The target is a PRC-barrel domain-containing protein.

Target sequence: MADNILDYSEMTGKDVFTRKGSYCGKLSNIELDLGKFTVRAVVVKAREGSYLAEKVGGEKSVVIPYHMVESTDDIVVIKDFKTQNVEEE

Starting binder, a nanobody numbered sequentially along its chain: QVQLVESGGGLVQAGGSLRLSCAASRSDVSIRYMGWYRQAPGKQRELVADILRSGSTDYADSVKGRFTIARDNAKNTAYLQMNSLKPEDTAVYYCNAIYKGGSYTDLWGQGTQVTVSS

The two are predicted to dock like this:
Amino acid sequence: MADNILDYSEMTGKDVFTRKGSYCGKLSNIELDLGKFTVRAVVVKAREGSYLAEKVGGEKSVVIPYHMVESTDDIVVIKDFKTQNVEEE
Amino acid sequence: QVQLVESGGGLVQAGGSLRLSCAASRSDVSIRYMGWYRQAPGKQRELVADILRSGSTDYADSVKGRFTIARDNAKNTAYLQMNSLKPEDTAVYYCNAIYKGGSYTDLWGQGTQVTVSS
């Protein structure tokens, strides 16, 4: 292999976790920005009852912007989604 | 360092049953994900069933109602009960486990052959 080539079939099915260890689901697709020739997002089929499913209201395919992805080695790690932690004393 | 040890494969007649086991070599790590995959000759590896530490399970459509995955969290061991086996289930079955020490570690077993004769 002369280049860093990513086989699409090797990416689909990878398990997705948050940095803190919560399971999210399996990667089902990748969205490309053809104008920039870059990855725009990953698509995750959210596991029922998971952190991600709770954020999106069920078992759905969720588009995760690529800037949220921390690593894509053997597994995919994403940042935690909590944009606001509202705790009232 | 964690290793996975698979057992329970073999030759069985169609309609028969097998029970696969996958034990992690350490019980002092929290293995959040355990799964069984299979690969038949000339085909891509496919998910069969998986189970989270919470007990949440998922199954491939082709095995729903015939296969059951369970785990023993104290032993970091997963079990795959395979009933009503068909020749189409013939494959090498691989155990997968994912845990976080500092970073995530993705572990695979060596595989165990399951052969279902007609």

All structures and binding effects described here are computed predictions, and none has been measured.

## Mutant 1

Problem: Is the binder with R32K+S56G predicted to be weaker or stronger than the starting one?

Solution: Weaker, so the starting binder remains the parent sequence, on which mutants are built until one improves on it. In CDR1, binder R32 lies against target G21 and hydrogen bonds to its backbone. In CDR2, binder S56 hydrogen bonds to target R47 through both backbone and side chain. Lysine lacks arginine's broad hydrogen-bonding tip, and glycine has no hydroxyl. Either loss could matter, but the mutant cannot be placed reliably on the target.

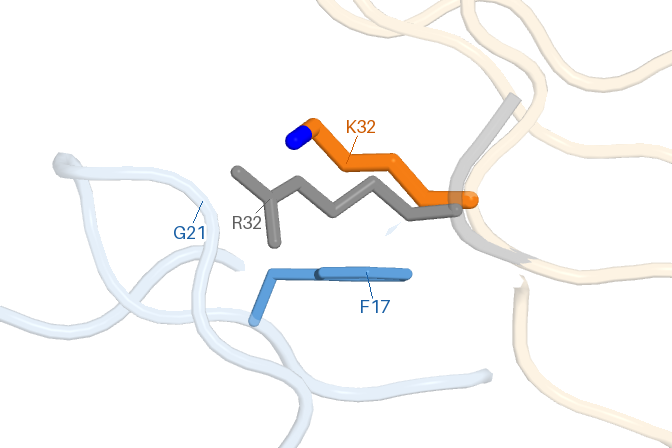
R32K near target F17 and G21, with the old side chain gray, the new one orange and target residues blue. In every panel, a dashed line is a polar contact in that particular model; some don't hold up in repeat predictions, and the text doesn't count them.

## Mutant 2

Problem: Describe the change in predicted affinity resulting from D58E.

Solution: Predicted affinity falls sharply. Binder D58, in CDR2, only grazes target R47. Glutamate keeps the negative charge and reaches farther, which looks suitable beside an arginine, yet no dependable complex emerges. The contacts do not explain this loss.

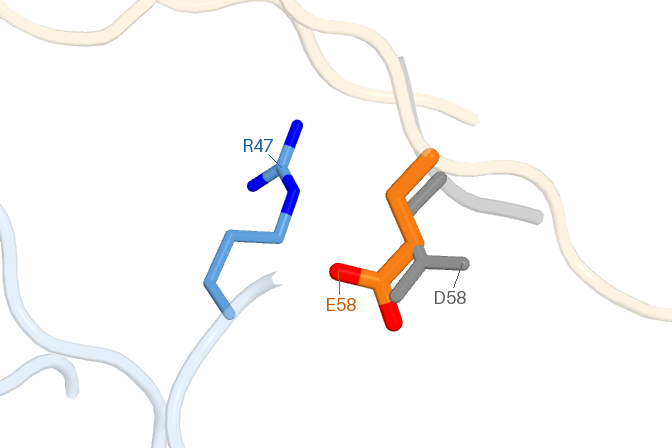
D58E beside target R47.

## Mutant 3

Problem: Evaluate how R32H affects this binder compared with the parent sequence.

Solution: It probably underperforms the parent by a wide margin, and its position on the target is uncertain. Histidine is shorter than arginine and may not reach the backbone of target G21.

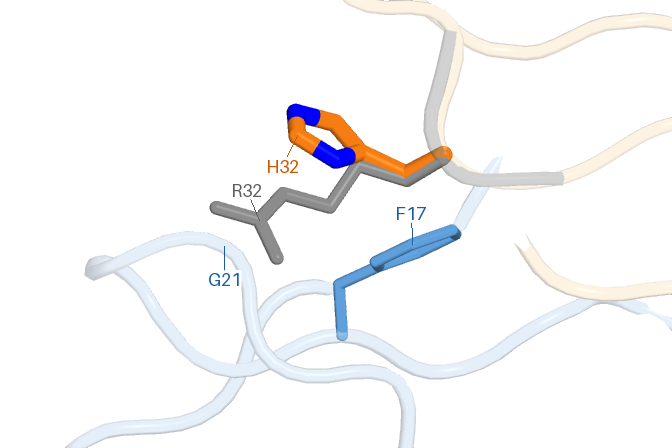
R32H overlaid on the parent's pose, near target F17 and G21.

## Mutant 4

Problem: After Y104F, is the binder expected to attach to the target better than before?

Solution: No, it is expected to attach less well. Binder Y104, in CDR3, rests on target F17, I75 and V77 and hydrogen bonds to the backbone of target T18 and G21. Phenylalanine keeps the ring but lacks the hydroxyl. That may be the cost here, though there is no trustworthy model of the mutant complex to confirm it.

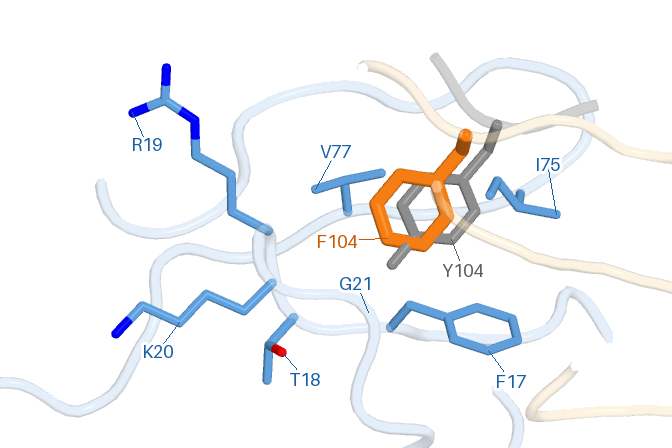
Y104F among target F17, T18, G21, I75 and V77.

## Mutant 5

Problem: True or false: relative to the parent sequence, D58E+Y104F would favor predicted binding.

Solution: True, and this mutant becomes the parent sequence. Where D58 hardly reached target R47, binder E58 lies against it and forms a salt bridge. Binder F104 gives up the hydroxyl's hydrogen bonds but nestles against target F17, G21, I75 and V77, a largely nonpolar patch suited to a plain aromatic ring.

Each mutation is harmful alone, so the gain belongs to the pair. The new contacts make chemical sense, but do not reveal why the mutations need each other.

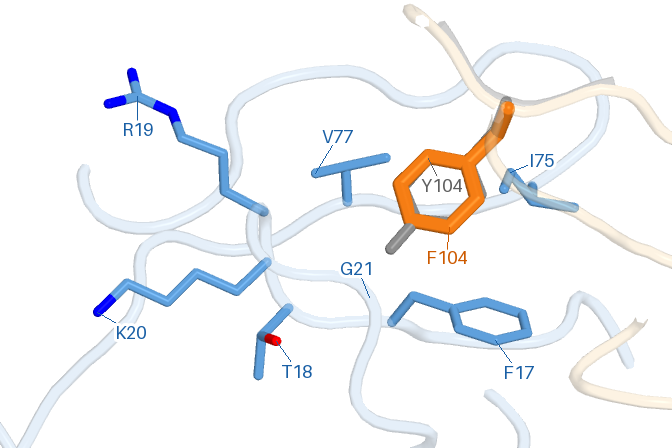
Y104F, as part of D58E+Y104F, with target F17, G21, I75 and V77.

## Mutant 6

Problem: Can D50Q+F104Y be regarded as beneficial for engagement of the target?

Solution: No, it is predicted to be highly detrimental, with no clear binding arrangement. Binder D50, in CDR2, forms salt bridges with target K26 and R47, which neutral glutamine cannot do. F104Y also restores the pairing of E58 with Y104 that fares badly in mutant 2, so either mutation could be responsible.

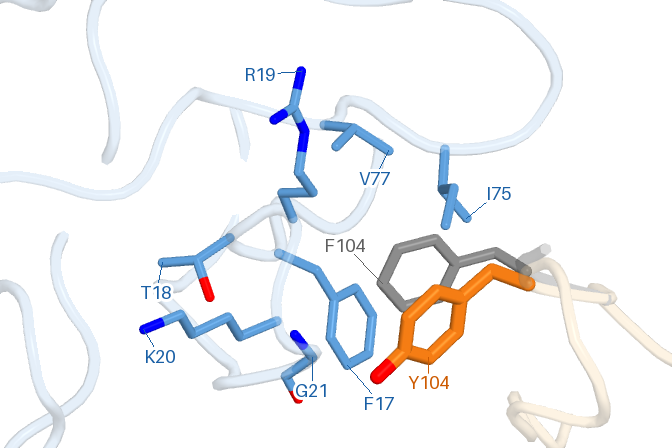
F104Y overlaid on the parent's pose, near target F17, G21, I75 and V77.

## Mutant 7

Problem: Weaker or stronger: the binder with S56A?

Solution: Weaker, as modelled. Binder A56 keeps the backbone hydrogen bond to target R47 but loses the one from serine's side chain. The hydroxyl therefore seems to help hold that arginine.

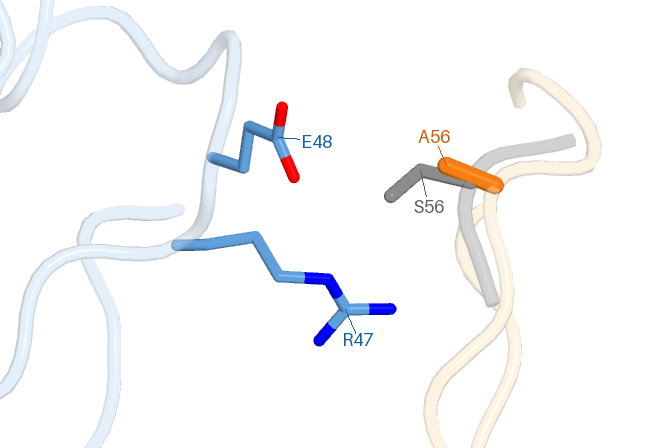
S56A beside target R47 and E48.

## Mutant 8

Problem: How does predicted affinity respond to Y33K+I98R?

Solution: It falls steeply, and the new contacts cannot be assigned. In the parent, Y33 of CDR1 sits against target D15 and Y23 and hydrogen bonds to target K26, while I98 of CDR3 meets target D15, F17 and I75. Positive charges might seem to suit D15, but the new lysine may be repelled by K26, and the arginine may fit poorly against nonpolar F17 and I75. Their effects cannot be separated here.

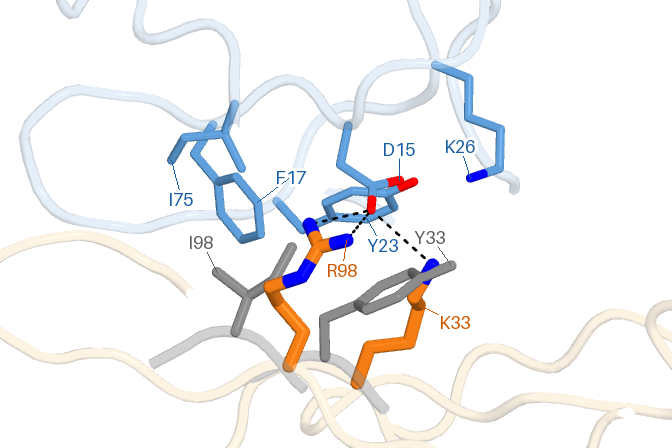
Y33K+I98R with target D15, F17, Y23, K26 and I75.

## Mutant 9

Problem: Evaluate D50T against the parent sequence.

Solution: It probably performs far worse, and it yields no convincing complex. Threonine is neutral and cannot replace the salt bridges from binder D50 to target K26 and R47. With no second mutation involved, this shows that D50 matters to the prediction, most likely through its charge.

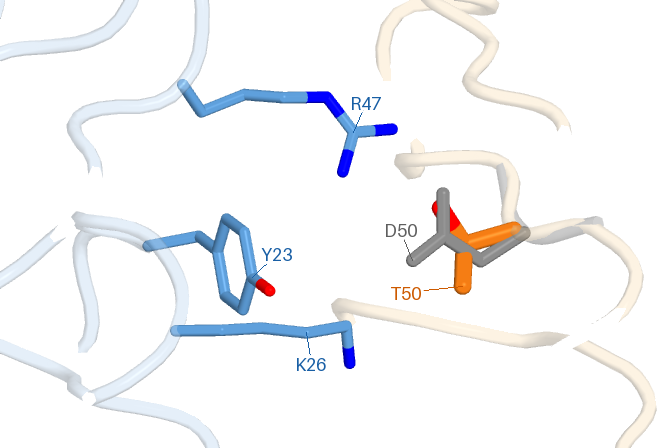
D50T overlaid on the parent's pose, with target Y23, K26 and R47.

## Mutant 10

Problem: Could you say whether the binder attaches better after D50W+I51Q?

Solution: No, it is predicted to attach much less well, without a settled position. Tryptophan puts a bulky, uncharged ring where binder D50 pairs with target K26 and R47. Its CDR2 neighbor I51 only brushes target R47. Losing D50 could be enough, given mutant 9, although I51Q may add harm of its own.

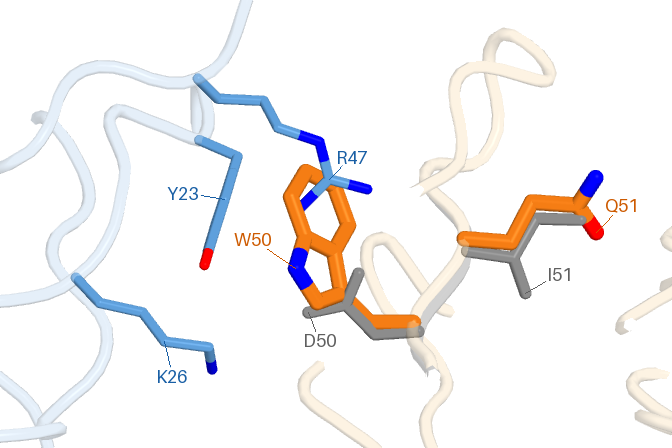
D50W+I51Q overlaid on the parent's pose, with target Y23, K26 and R47.

## Mutant 11

Problem: True or false: relative to the parent sequence, D50N+F104Y would favor binding.

Solution: False; it would strongly disfavor predicted binding, and the mutant's contacts are unresolved. Asparagine has nearly the shape of binder D50 but no charge to offer target K26 and R47. This fits a need for an acid without proving it, because F104Y again returns a hydroxyl to the ring facing target F17, G21, I75 and V77, a change already unfavorable alongside binder E58.

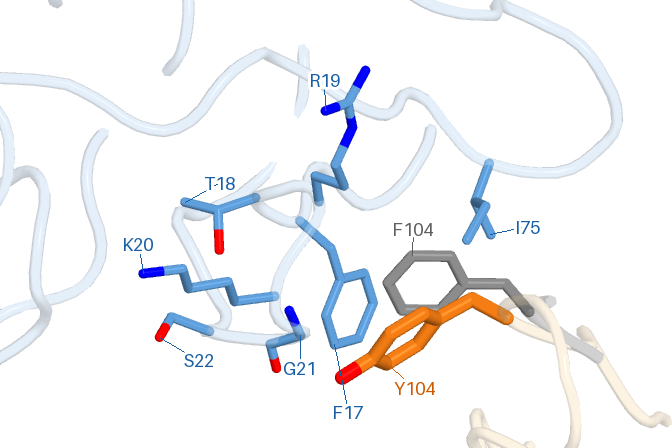
F104Y, as part of D50N+F104Y, overlaid on the parent's pose near target F17, G21 and I75.

## Mutant 12

Problem: Can Y33L be regarded as beneficial for engagement of the target?

Solution: No, it is predicted to be about neutral, and it is not carried forward. Binder L33 still lies against target D15 and Y23. The hydrogen bond to target K26 disappears, as does the packing of binder E58 against target R47. Since little changes overall, filling the space at position 33 appears more important than supplying a hydroxyl.

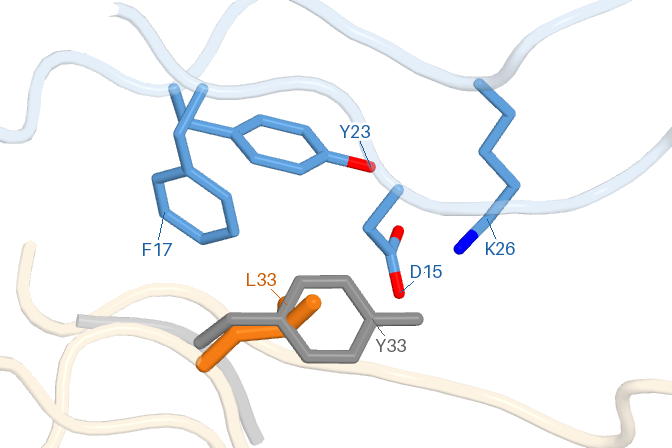
Y33L with target D15, F17, Y23 and K26.

## Mutant 13

Problem: Is the binder with D106N weaker or stronger?

Solution: Stronger, by prediction, so D106N joins D58E+Y104F in the parent sequence. Binder D106, in CDR3, touches target D74 and I75, which brings its negative charge close to that of D74. N106 keeps the same packing without the charge. Relief of that repulsion is the likely source of the gain.

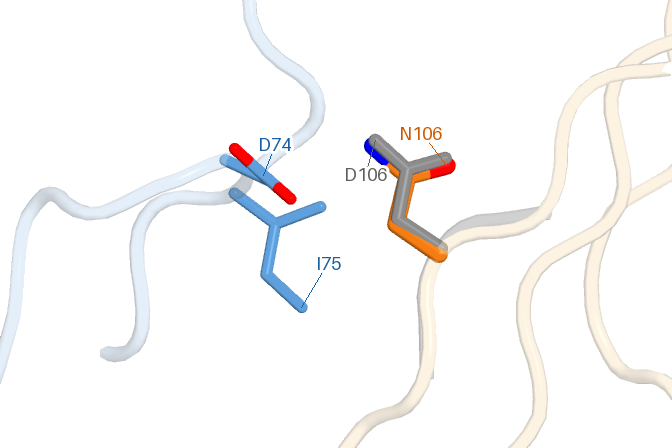
D106N beside target D74 and I75.

## Mutant 14

Problem: Describe the change in predicted affinity resulting from Y33I+L52F.

Solution: Predicted affinity drops a long way, leaving no reliable picture of the interface. Binder Y33 contacts target D15, Y23 and K26, and binder L52, in CDR2, fits against target Y23 and R47. Leucine is tolerated at position 33, but isoleucine branches closer to the backbone and may fit differently. Phenylalanine may crowd position 52. Neither mutation is tested alone.

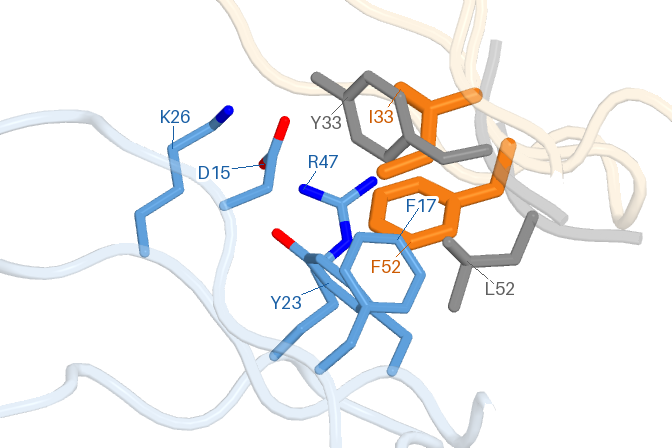
Y33I+L52F with target D15, Y23, K26 and R47.

## Mutant 15

Problem: Evaluate how L52W affects the binder relative to the parent sequence.

Solution: It probably falls far short of the parent, and its placement is doubtful. Tryptophan could in principle stack on a tyrosine or an arginine, but the space that binder L52 fills beside target Y23 and R47 may be too small for it. Crowding would also fit the result of mutant 14.

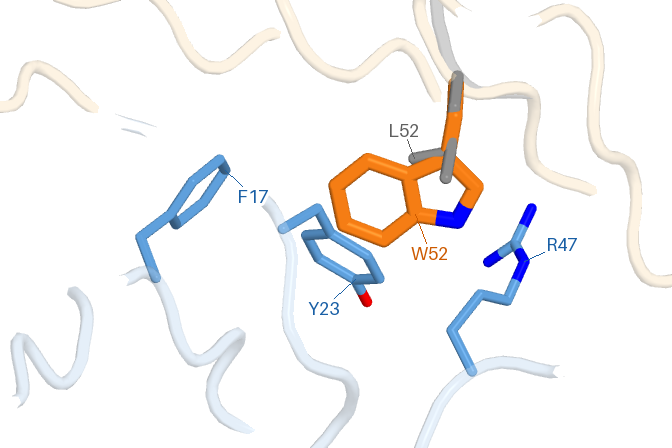
L52W overlaid on the parent's pose, with target F17, Y23 and R47.

## Mutant 16

Problem: Does the binder attach better than before after R32Y+I98K?

Solution: No, it is expected to attach far less well, and no credible complex is found. In this parent, binder R32 leans on target F17 and G21 and hydrogen bonds to the G21 backbone, a geometry that a rigid tyrosine may not reproduce. I98K, like I98R earlier, puts a charge where isoleucine meets target D15, F17 and I75. Either mutation, or both, could cause the loss.

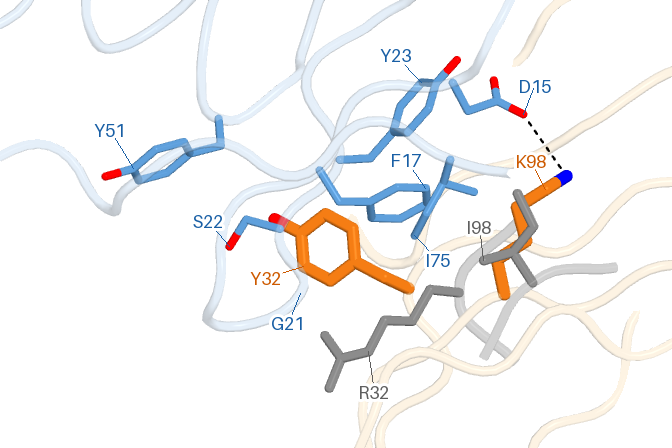
R32Y+I98K with target D15, F17, G21, Y23 and I75.

## What the target asks of a binder

The best design is mutant 13, carrying D58E+Y104F+D106N. It is predicted to bind far better than the starting nanobody, with moderate confidence in the modelled interface.

Final sequence: QVQLVESGGGLVQAGGSLRLSCAASRSDVSIRYMGWYRQAPGKQRELVADILRSGSTEYADSVKGRFTIARDNAKNTAYLQMNSLKPEDTAVYYCNAIYKGGSFTNLWGQGTQVTVSS

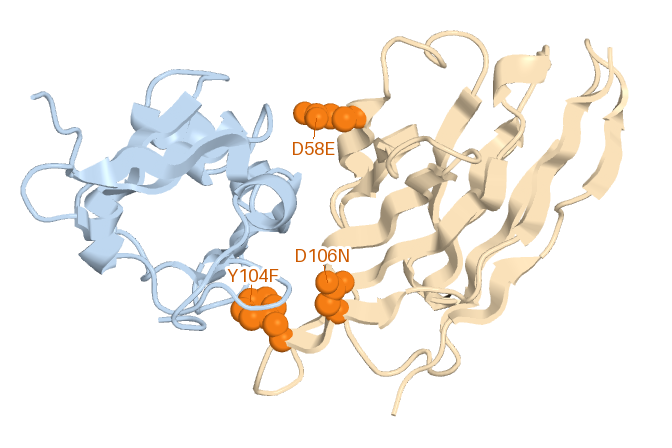
The whole final complex, with the target pale blue, the binder pale orange and the side chains changed by D58E+Y104F+D106N as orange spheres.

The predictions favor acidic and hydrogen-bonding side chains facing target K26 and R47. Binder D50 pairs with both, E58 and the S56 hydroxyl hold the arginine, and Y33 and framework Y37 hydrogen bond to the lysine. Beside target D74, they instead favor a neutral amide over an acid at binder position 106.

Over target F17, I75 and V77, they favor nonpolar packing from binder I98 and F104, with F104 and E58 helping only as a pair. Against target Y23, leucine suits binder position 52, and either tyrosine or leucine serves at 33. Arginine remains the best residue tried at binder position 32, where it reaches the target G21 backbone.

The predictions argue against removing the binder's charge at 50 or hydroxyl at 56, replacing R32, or putting a large ring at 52. A positive charge at 98 also looks unfavorable, although it is only tested alongside other mutations.